Interviewer: The target is an Asp23/Gls24 family envelope stress response protein from Bacillota, possibly a single domain of it: MAENKEYITQQENTGSILISEDVVASIATAAALETEGVSAMLSAAGGDLKPSRKMSAKGVVIEPEDDGLRITLYVMIRYGYVLAEVAGKVQKTVLAALQDMTGFTIRSVNVMIGGICFD

The starting design is a 71-residue minibinder: NPLNGGARMKKKLEIREGSATLIIDVSAAGKSATVDFIAEYEDPRDSDERIELLERRAMRIARKLLERLAR

In silico complex, binder last:
Amino acid sequence: MAENKEYITQQENTGSILISEDVVASIATAAALETEGVSAMLSAAGGDLKPSRKMSAKGVVIEPEDDGLRITLYVMIRYGYVLAEVAGKVQKTVLAALQDMTGFTIRSVNVMIGGICFD
Amino acid sequence: NPLNGGARMKKKLEIREGSATLIIDVSAAGKSATVDFIAEYEDPRDSDERIELLERRAMRIARKLLERLAR
């Protein structure tokens, strides 16, 4: 297989529209990064080798399921914030952005905290 | 104006017999993203309608993404 880009299909009356996973990842990261307390996305080049994980270079894993998408974001949190509160805000903001912008059914948005940044 | 040139959108449309690919590059505030969208249609005679729908949907997504990058 020479193709390295994955697409999510939306069915229409007379065909389909395919939206690349990069679109979903870009929306998710933009929404996460605008959330107060988020310092950065964690790159997939961390210390753990997880070859079975399909994390994008943007720190987002997108898993299509029967009835929607499961989204996992890996974020770095700025020092001085309550982690659970920031994670909840990221969850809400990303969910709203993906639903509003794509219309996809989002099964879940999972936020993984990779660490704390002092900046 | 450098402030106006900080928000940019370029699109490229490629049309094939049963599909059309729209690639949109957006950039703002030193950030950028490239997104692509594909419309597939069983009947090539539906291509004009399908491409119009694709472009309208893709441009809406691209504009919203550009606005978020500019924040």

Where do the two meet?

Designer: The binder's third strand pairs with the target strand running from S16 to S20, through backbone hydrogen bonds. The binder's first helix reaches from the target loop around E12 across a helical surface that includes target I27, E34, D100 and M101. All structures and outcomes here come from computational prediction, with nothing measured in a lab.

Interviewer: Each trial modifies the best design so far, the incumbent, and is compared with it. What does the binder substitution F37L do?

Designer: It outperforms the start by a wide margin in silico and becomes the incumbent. On the pairing strand, phenylalanine rests against target I19 and V23, while leucine keeps only I19. Nearby, binder V35 loses its contact with target V23, and farther off, binder R50 gains a hydrogen bond to the target's S16 backbone. My inference is that an aliphatic side chain lets the strands settle together better than a rigid ring does.

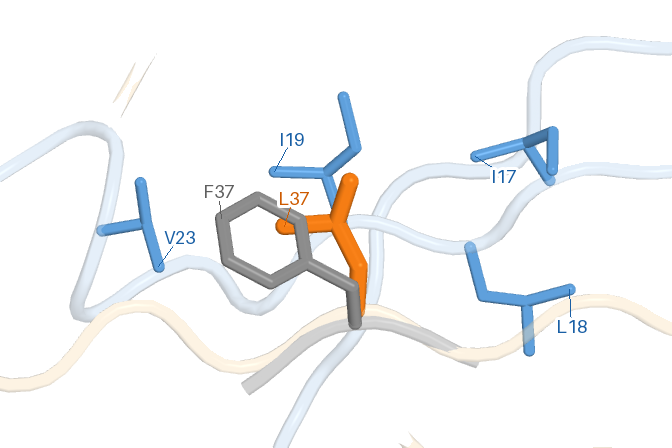
Binder substitution F37L is shown with target I17, L18, I19 and V23, with the old side chain gray, the new one orange and target residues blue. Dashes in these pictures mark polar contacts in a single prediction; some don't hold up in repeat predictions, and the text doesn't count them.

Interviewer: What about A39L, on the same strand?

Designer: Predicted affinity falls sharply, so alanine stays. Either residue only grazes target S16 and I17. Elsewhere, binder L53 loses target I17, and binder R50 trades target G15 and S16 for T14. The extra bulk may displace the neighboring helix without adding useful contact.

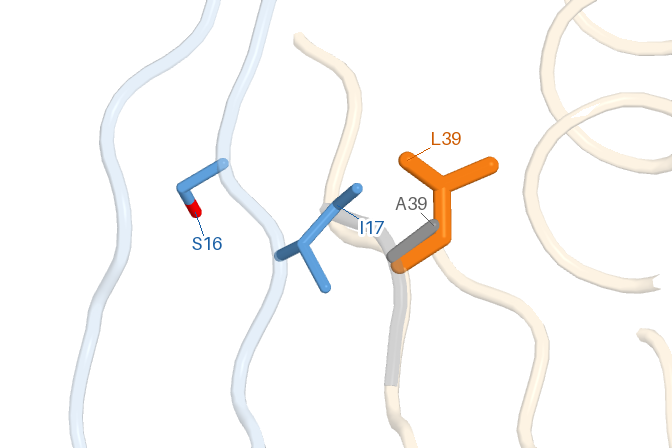
A39L is shown beside target S16 and I17.

Interviewer: Moving to the binder's helix, how does K64L fare?

Designer: It underperforms badly in silico. Lysine lies against target D100 and M101 and forms a salt bridge with D100, whereas leucine retains only M101. Lysine offers both a hydrocarbon stem and a charged tip, which probably suits a spot where methionine adjoins an acid.

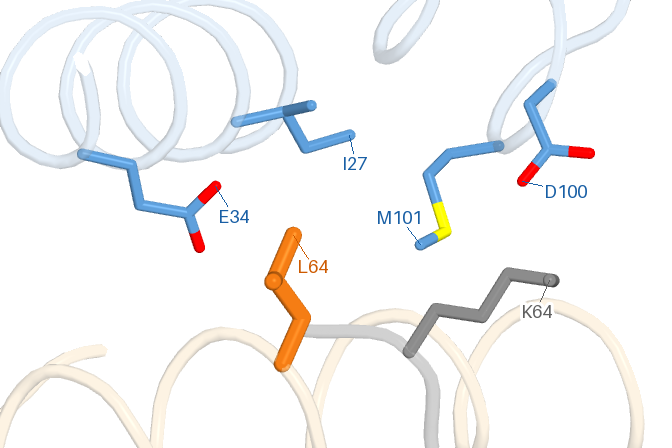
K64L is shown with target I27, E34, D100 and M101.

Interviewer: And D46N, near the beginning of that helix?

Designer: Predicted affinity is about level, and the incumbent stands. Aspartate touches target T14, while asparagine has no lasting target contact, though binder R50 picks up a hydrogen bond to T14. The negative charge appears dispensable.

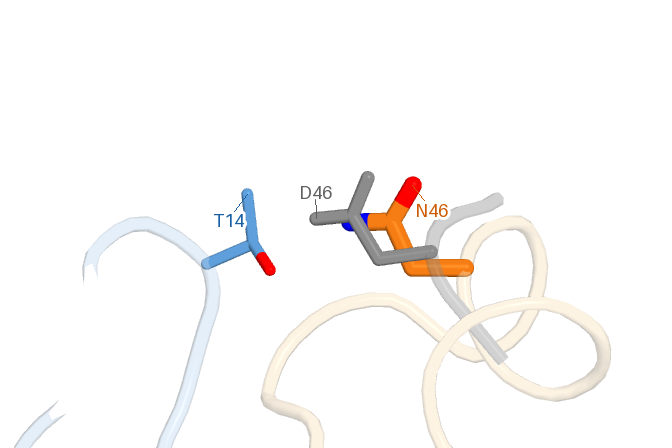
D46N is shown next to target T14.

Interviewer: What happens with K64T?

Designer: There is a large fall in predicted affinity, so lysine is kept. Threonine still meets target M101 but cannot form the salt bridge to D100. Binder L53 also loses its packing against target I17, as does binder R71 against target E34. Both replacements remove reach and positive charge, either of which could matter in this design.

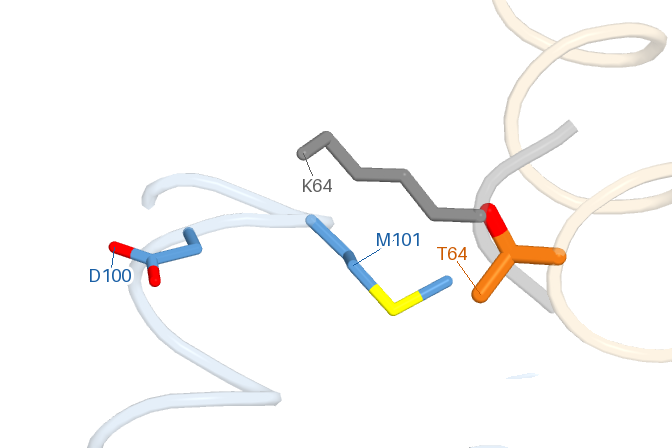
K64T is shown with target D100 and M101.

Interviewer: How does R50A compare?

Designer: It outperforms the incumbent in silico and is carried forward. The arginine, early in the helix, touches target G15 and hydrogen bonds to the S16 backbone, while alanine only brushes target T14. Binder E40 also loses a hydrogen bond to target S16, but binder E49 and L53 now meet target T14 and E12, respectively. Removing a long side chain may let the helix sit more comfortably against this loop, even at the cost of hydrogen bonds.

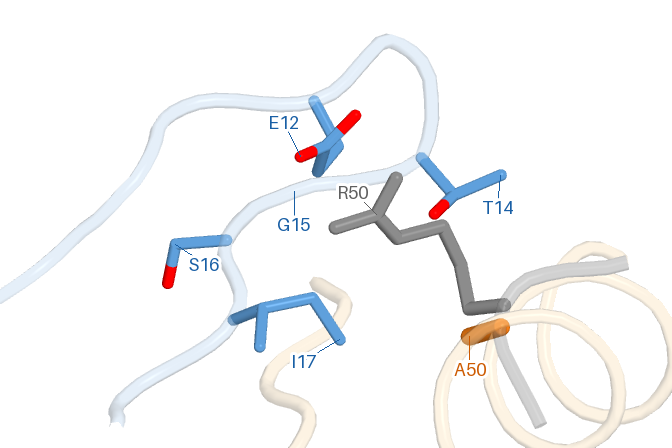
R50A is shown with target E12, T14, G15, S16 and I17.

Interviewer: With F37L and R50A in place, what does D46V do?

Designer: The variant roughly ties in silico and is not adopted. Valine sits against target T14 just as aspartate does. Since acidic, neutral polar and hydrophobic residues behave alike, this position seems tolerant.

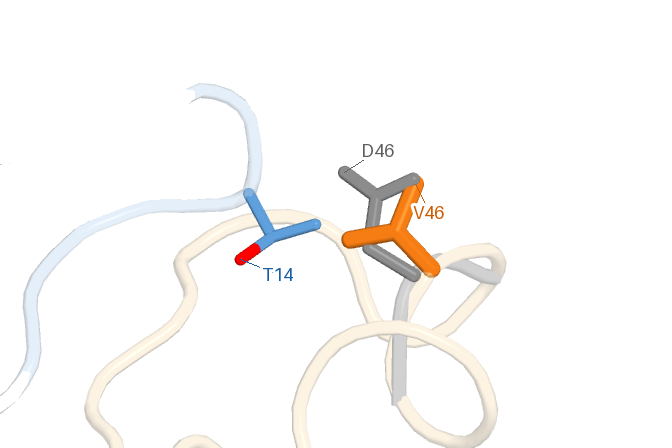
D46V is shown beside target T14.

Interviewer: What comes of Y41W+R60Y+L69F+R71K?

Designer: Predicted affinity rises, and all four substitutions enter the incumbent. On the helix, binder R60 has a salt bridge and a backbone hydrogen bond with target D100. Tyrosine hydrogen bonds to D100 too, and lies against both it and M101. In the binder's loops, W41 skims target T14 as tyrosine does, and K71 preserves the salt bridge to target E34 with less packing. Binder F69 just reaches target A30, where leucine has no stable contact.

Meanwhile, binder L65 loses target S26, and binder K64 loses its salt bridge to target D100, so that bridge is not always needed. The new packing by binder Y60 is a plausible contributor, but no substitution can be credited separately.

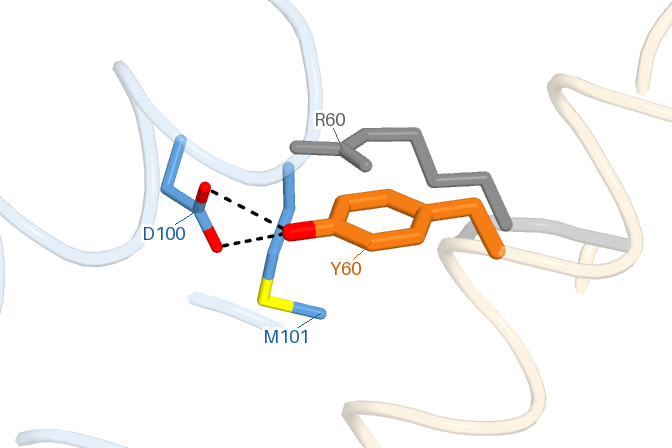
R60Y is shown with target D100 and M101.

Interviewer: And D36G+A39E+E40V+K71F?

Designer: It underperforms severely in silico, and no reliable binding arrangement emerges, so I can reason only from the old contacts. Binder D36 forms a salt bridge with target K5 and a hydrogen bond with Y7, and binder K71 pairs with target E34. Glycine and phenylalanine can supply none of these. The strand also takes on a charge near target I17 and loses the glutamate lying against target L18. Any of these could contribute.

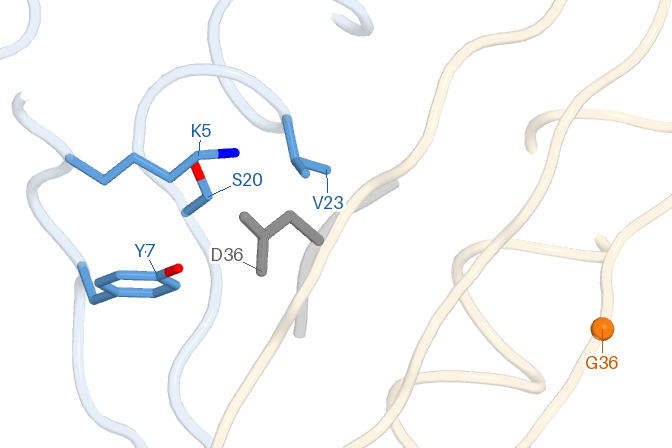
D36G is shown with target K5, Y7, S20 and V23, with the variant laid onto the earlier design's pose.

Interviewer: What is the effect of L53Y?

Designer: Predicted affinity hardly moves, and leucine remains. Both side chains extend from the helix to target E12 and I17, and tyrosine adds a hydrogen bond to E12. That bond may do little more than replace one with water.

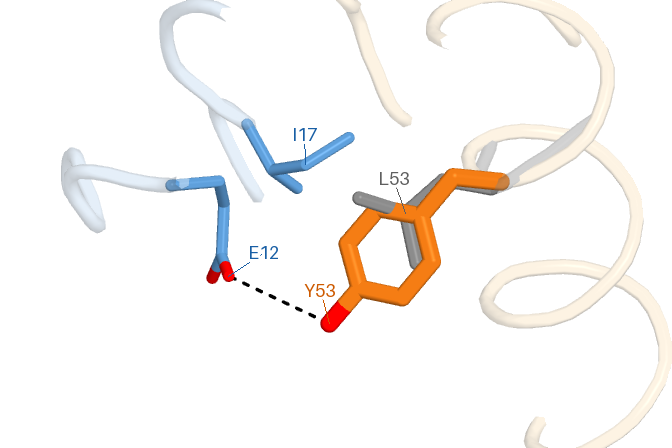
L53Y is shown beside target E12 and I17.

Interviewer: How about D36S+I38T+D46S+L65M?

Designer: This set underperforms in silico and is dropped. Binder S36 and T38 keep the backbone hydrogen bonds to target S20 and L18, but both lose target Y7, and the salt bridge to target K5 disappears. Binder S46 only grazes target T14, while binder M65 adds target S26 to its contacts with I27 and M101. I suspect the strand substitutions, which would mean that side chains add something important to backbone pairing, but the trial does not isolate them.

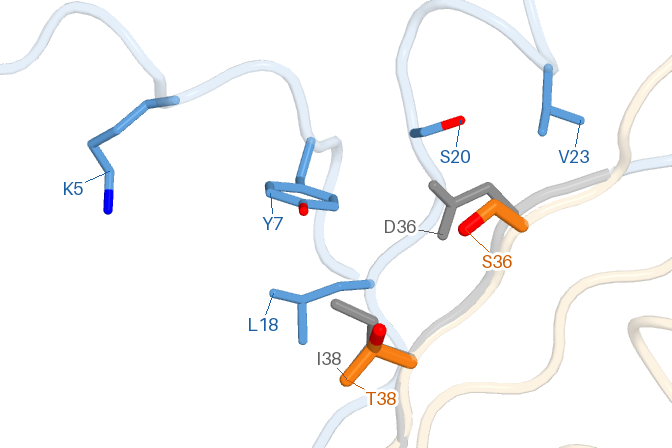
D36S and I38T are shown with target K5, Y7, L18, S20 and V23.

Interviewer: Where does D36E+E42D+A50I+R57F land?

Designer: Far below the incumbent in predicted affinity, with a complex too uncertain to read new contacts from. In the incumbent, R57 on the binder's helix hydrogen bonds to target Q10 and forms a salt bridge with E12, which phenylalanine cannot do. Glutamate lengthens the acid facing target K5, and isoleucine adds bulk near target T14. Binder E42, in a loop, has no persistent contact to lose. The individual effects cannot be separated.

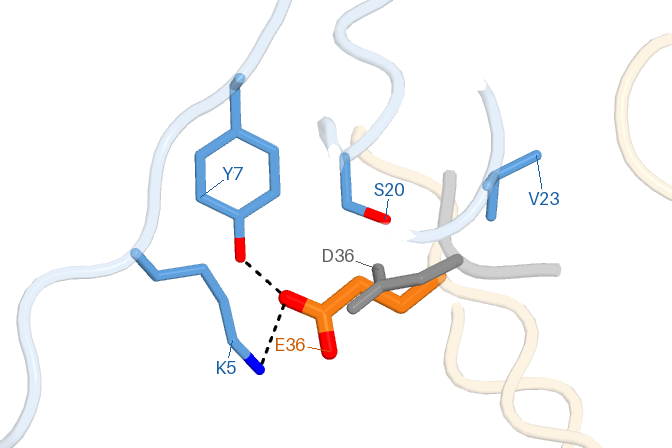
D36E is shown with target K5, Y7, S20 and V23.

Interviewer: What does L37M give?

Designer: It performs on a par with the incumbent in silico, so leucine stays. Both residues pack against target I19. This fits the idea that the site suits a flexible hydrophobic chain better than an aromatic ring.

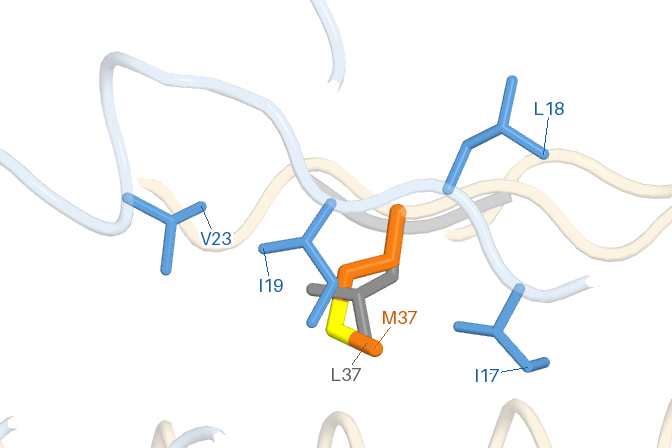
L37M is shown with target I17, L18, I19 and V23.

Interviewer: And L37F+I38K+I61Q+K64N?

Designer: Predicted affinity falls steeply, and none is kept. On the strand, contacts actually expand: binder F37 adds target I17 and V23, and binder K38 adds packing against target L18. On the helix, binder Q61 swaps target V23 for I27, placing a polar group among hydrophobic residues. Binder N64, Y60 and L65 all lose target M101, and Y60 loses its hydrogen bond to target D100. Poorer cover of M101 is a plausible cause, alongside a phenylalanine already disfavored by the first trial.

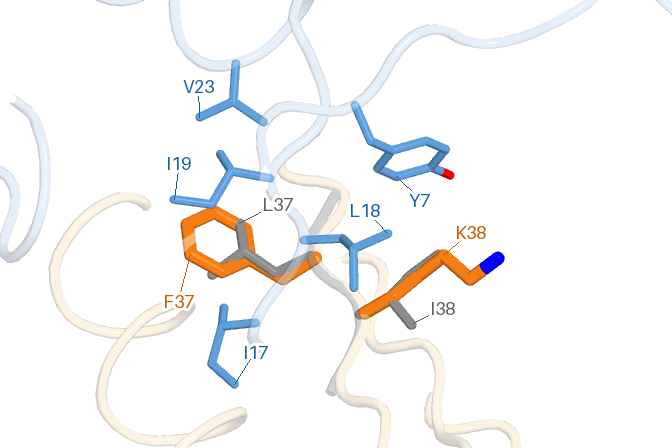
I38K and L37F are shown with target Y7, I17, L18, I19 and V23.

Interviewer: How does R57V do?

Designer: It underperforms heavily in silico and is rejected, with the binder no longer placed convincingly on the target. Valine is short and uncharged, so it cannot reproduce arginine's bonds to target Q10 and E12. Because this is a single substitution, it points directly to the arginine, which I infer acts as an anchor.

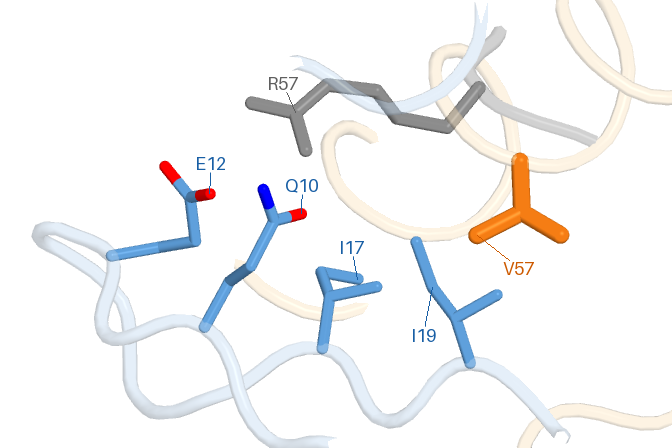
R57V is shown with target Q10, E12, I17 and I19, with the variant overlaid on the earlier design's pose.

Interviewer: What about D36E+L37F+L53A+R57I?

Designer: A large drop in predicted affinity follows, with no trustworthy geometry for the complex. The set removes binder R57 and restores phenylalanine beside target I19, both unfavorable in single comparisons. It also lengthens the acid facing target K5 and trims the leucine covering target E12 and I17, but their share is unknown.

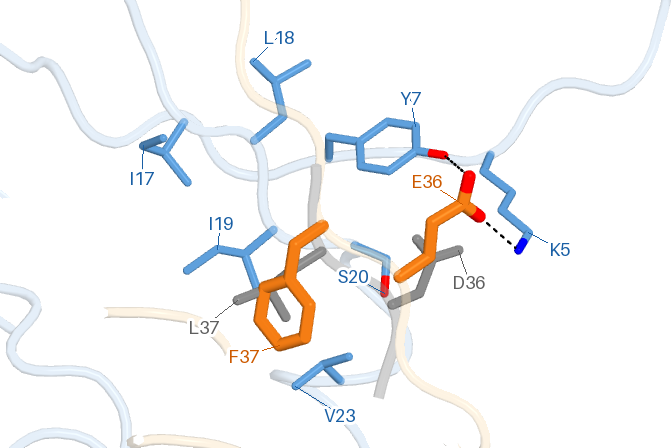
D36E and L37F are shown with target K5, Y7, I17, L18, I19, S20 and V23.

Interviewer: Which design ranks best overall?

Designer: The one carrying F37L+Y41W+R50A+R60Y+L69F+R71K. It far outperforms the start in silico, and its interface is predicted with confidence: NPLNGGARMKKKLEIREGSATLIIDVSAAGKSATVDLIAEWEDPRDSDEAIELLERRAMYIARKLLERFAK

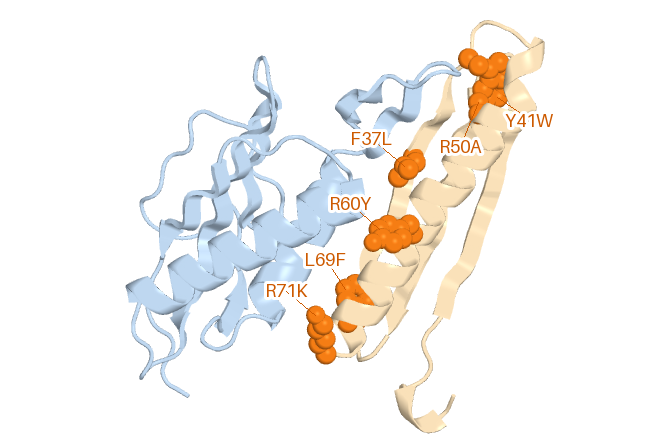
The whole final complex is shown with the target pale blue, the binder pale orange and side chains that differ from the start as orange spheres.

Interviewer: So what does this target want from a binder?

Designer: The predictions favor a strand that pairs with target S16, L18 and S20, with leucine or methionine at binder position 37 against target I19. They also appear to favor binder D36 facing target K5 and Y7, and binder I38 on that same tyrosine, though this evidence comes from combined substitutions.

On the binder's helix, they favor arginine at 57 for target Q10 and E12, lysine at 64 beside target D100 and M101, and alanine over arginine at 50. Leucine or tyrosine serves at 53, and 46 is permissive. The best design also surrounds target M101 with binder Y60, I61 and L65, and offers binder R68 and K71 to target E34, although none of these is tested alone.

The predictions argue against phenylalanine at binder position 37, leucine in place of the small alanine at 39, and shorter, uncharged residues at 57 or 64. They favor side chains that fit each site in size and chemistry, and an added contact alone is no assurance of higher predicted affinity.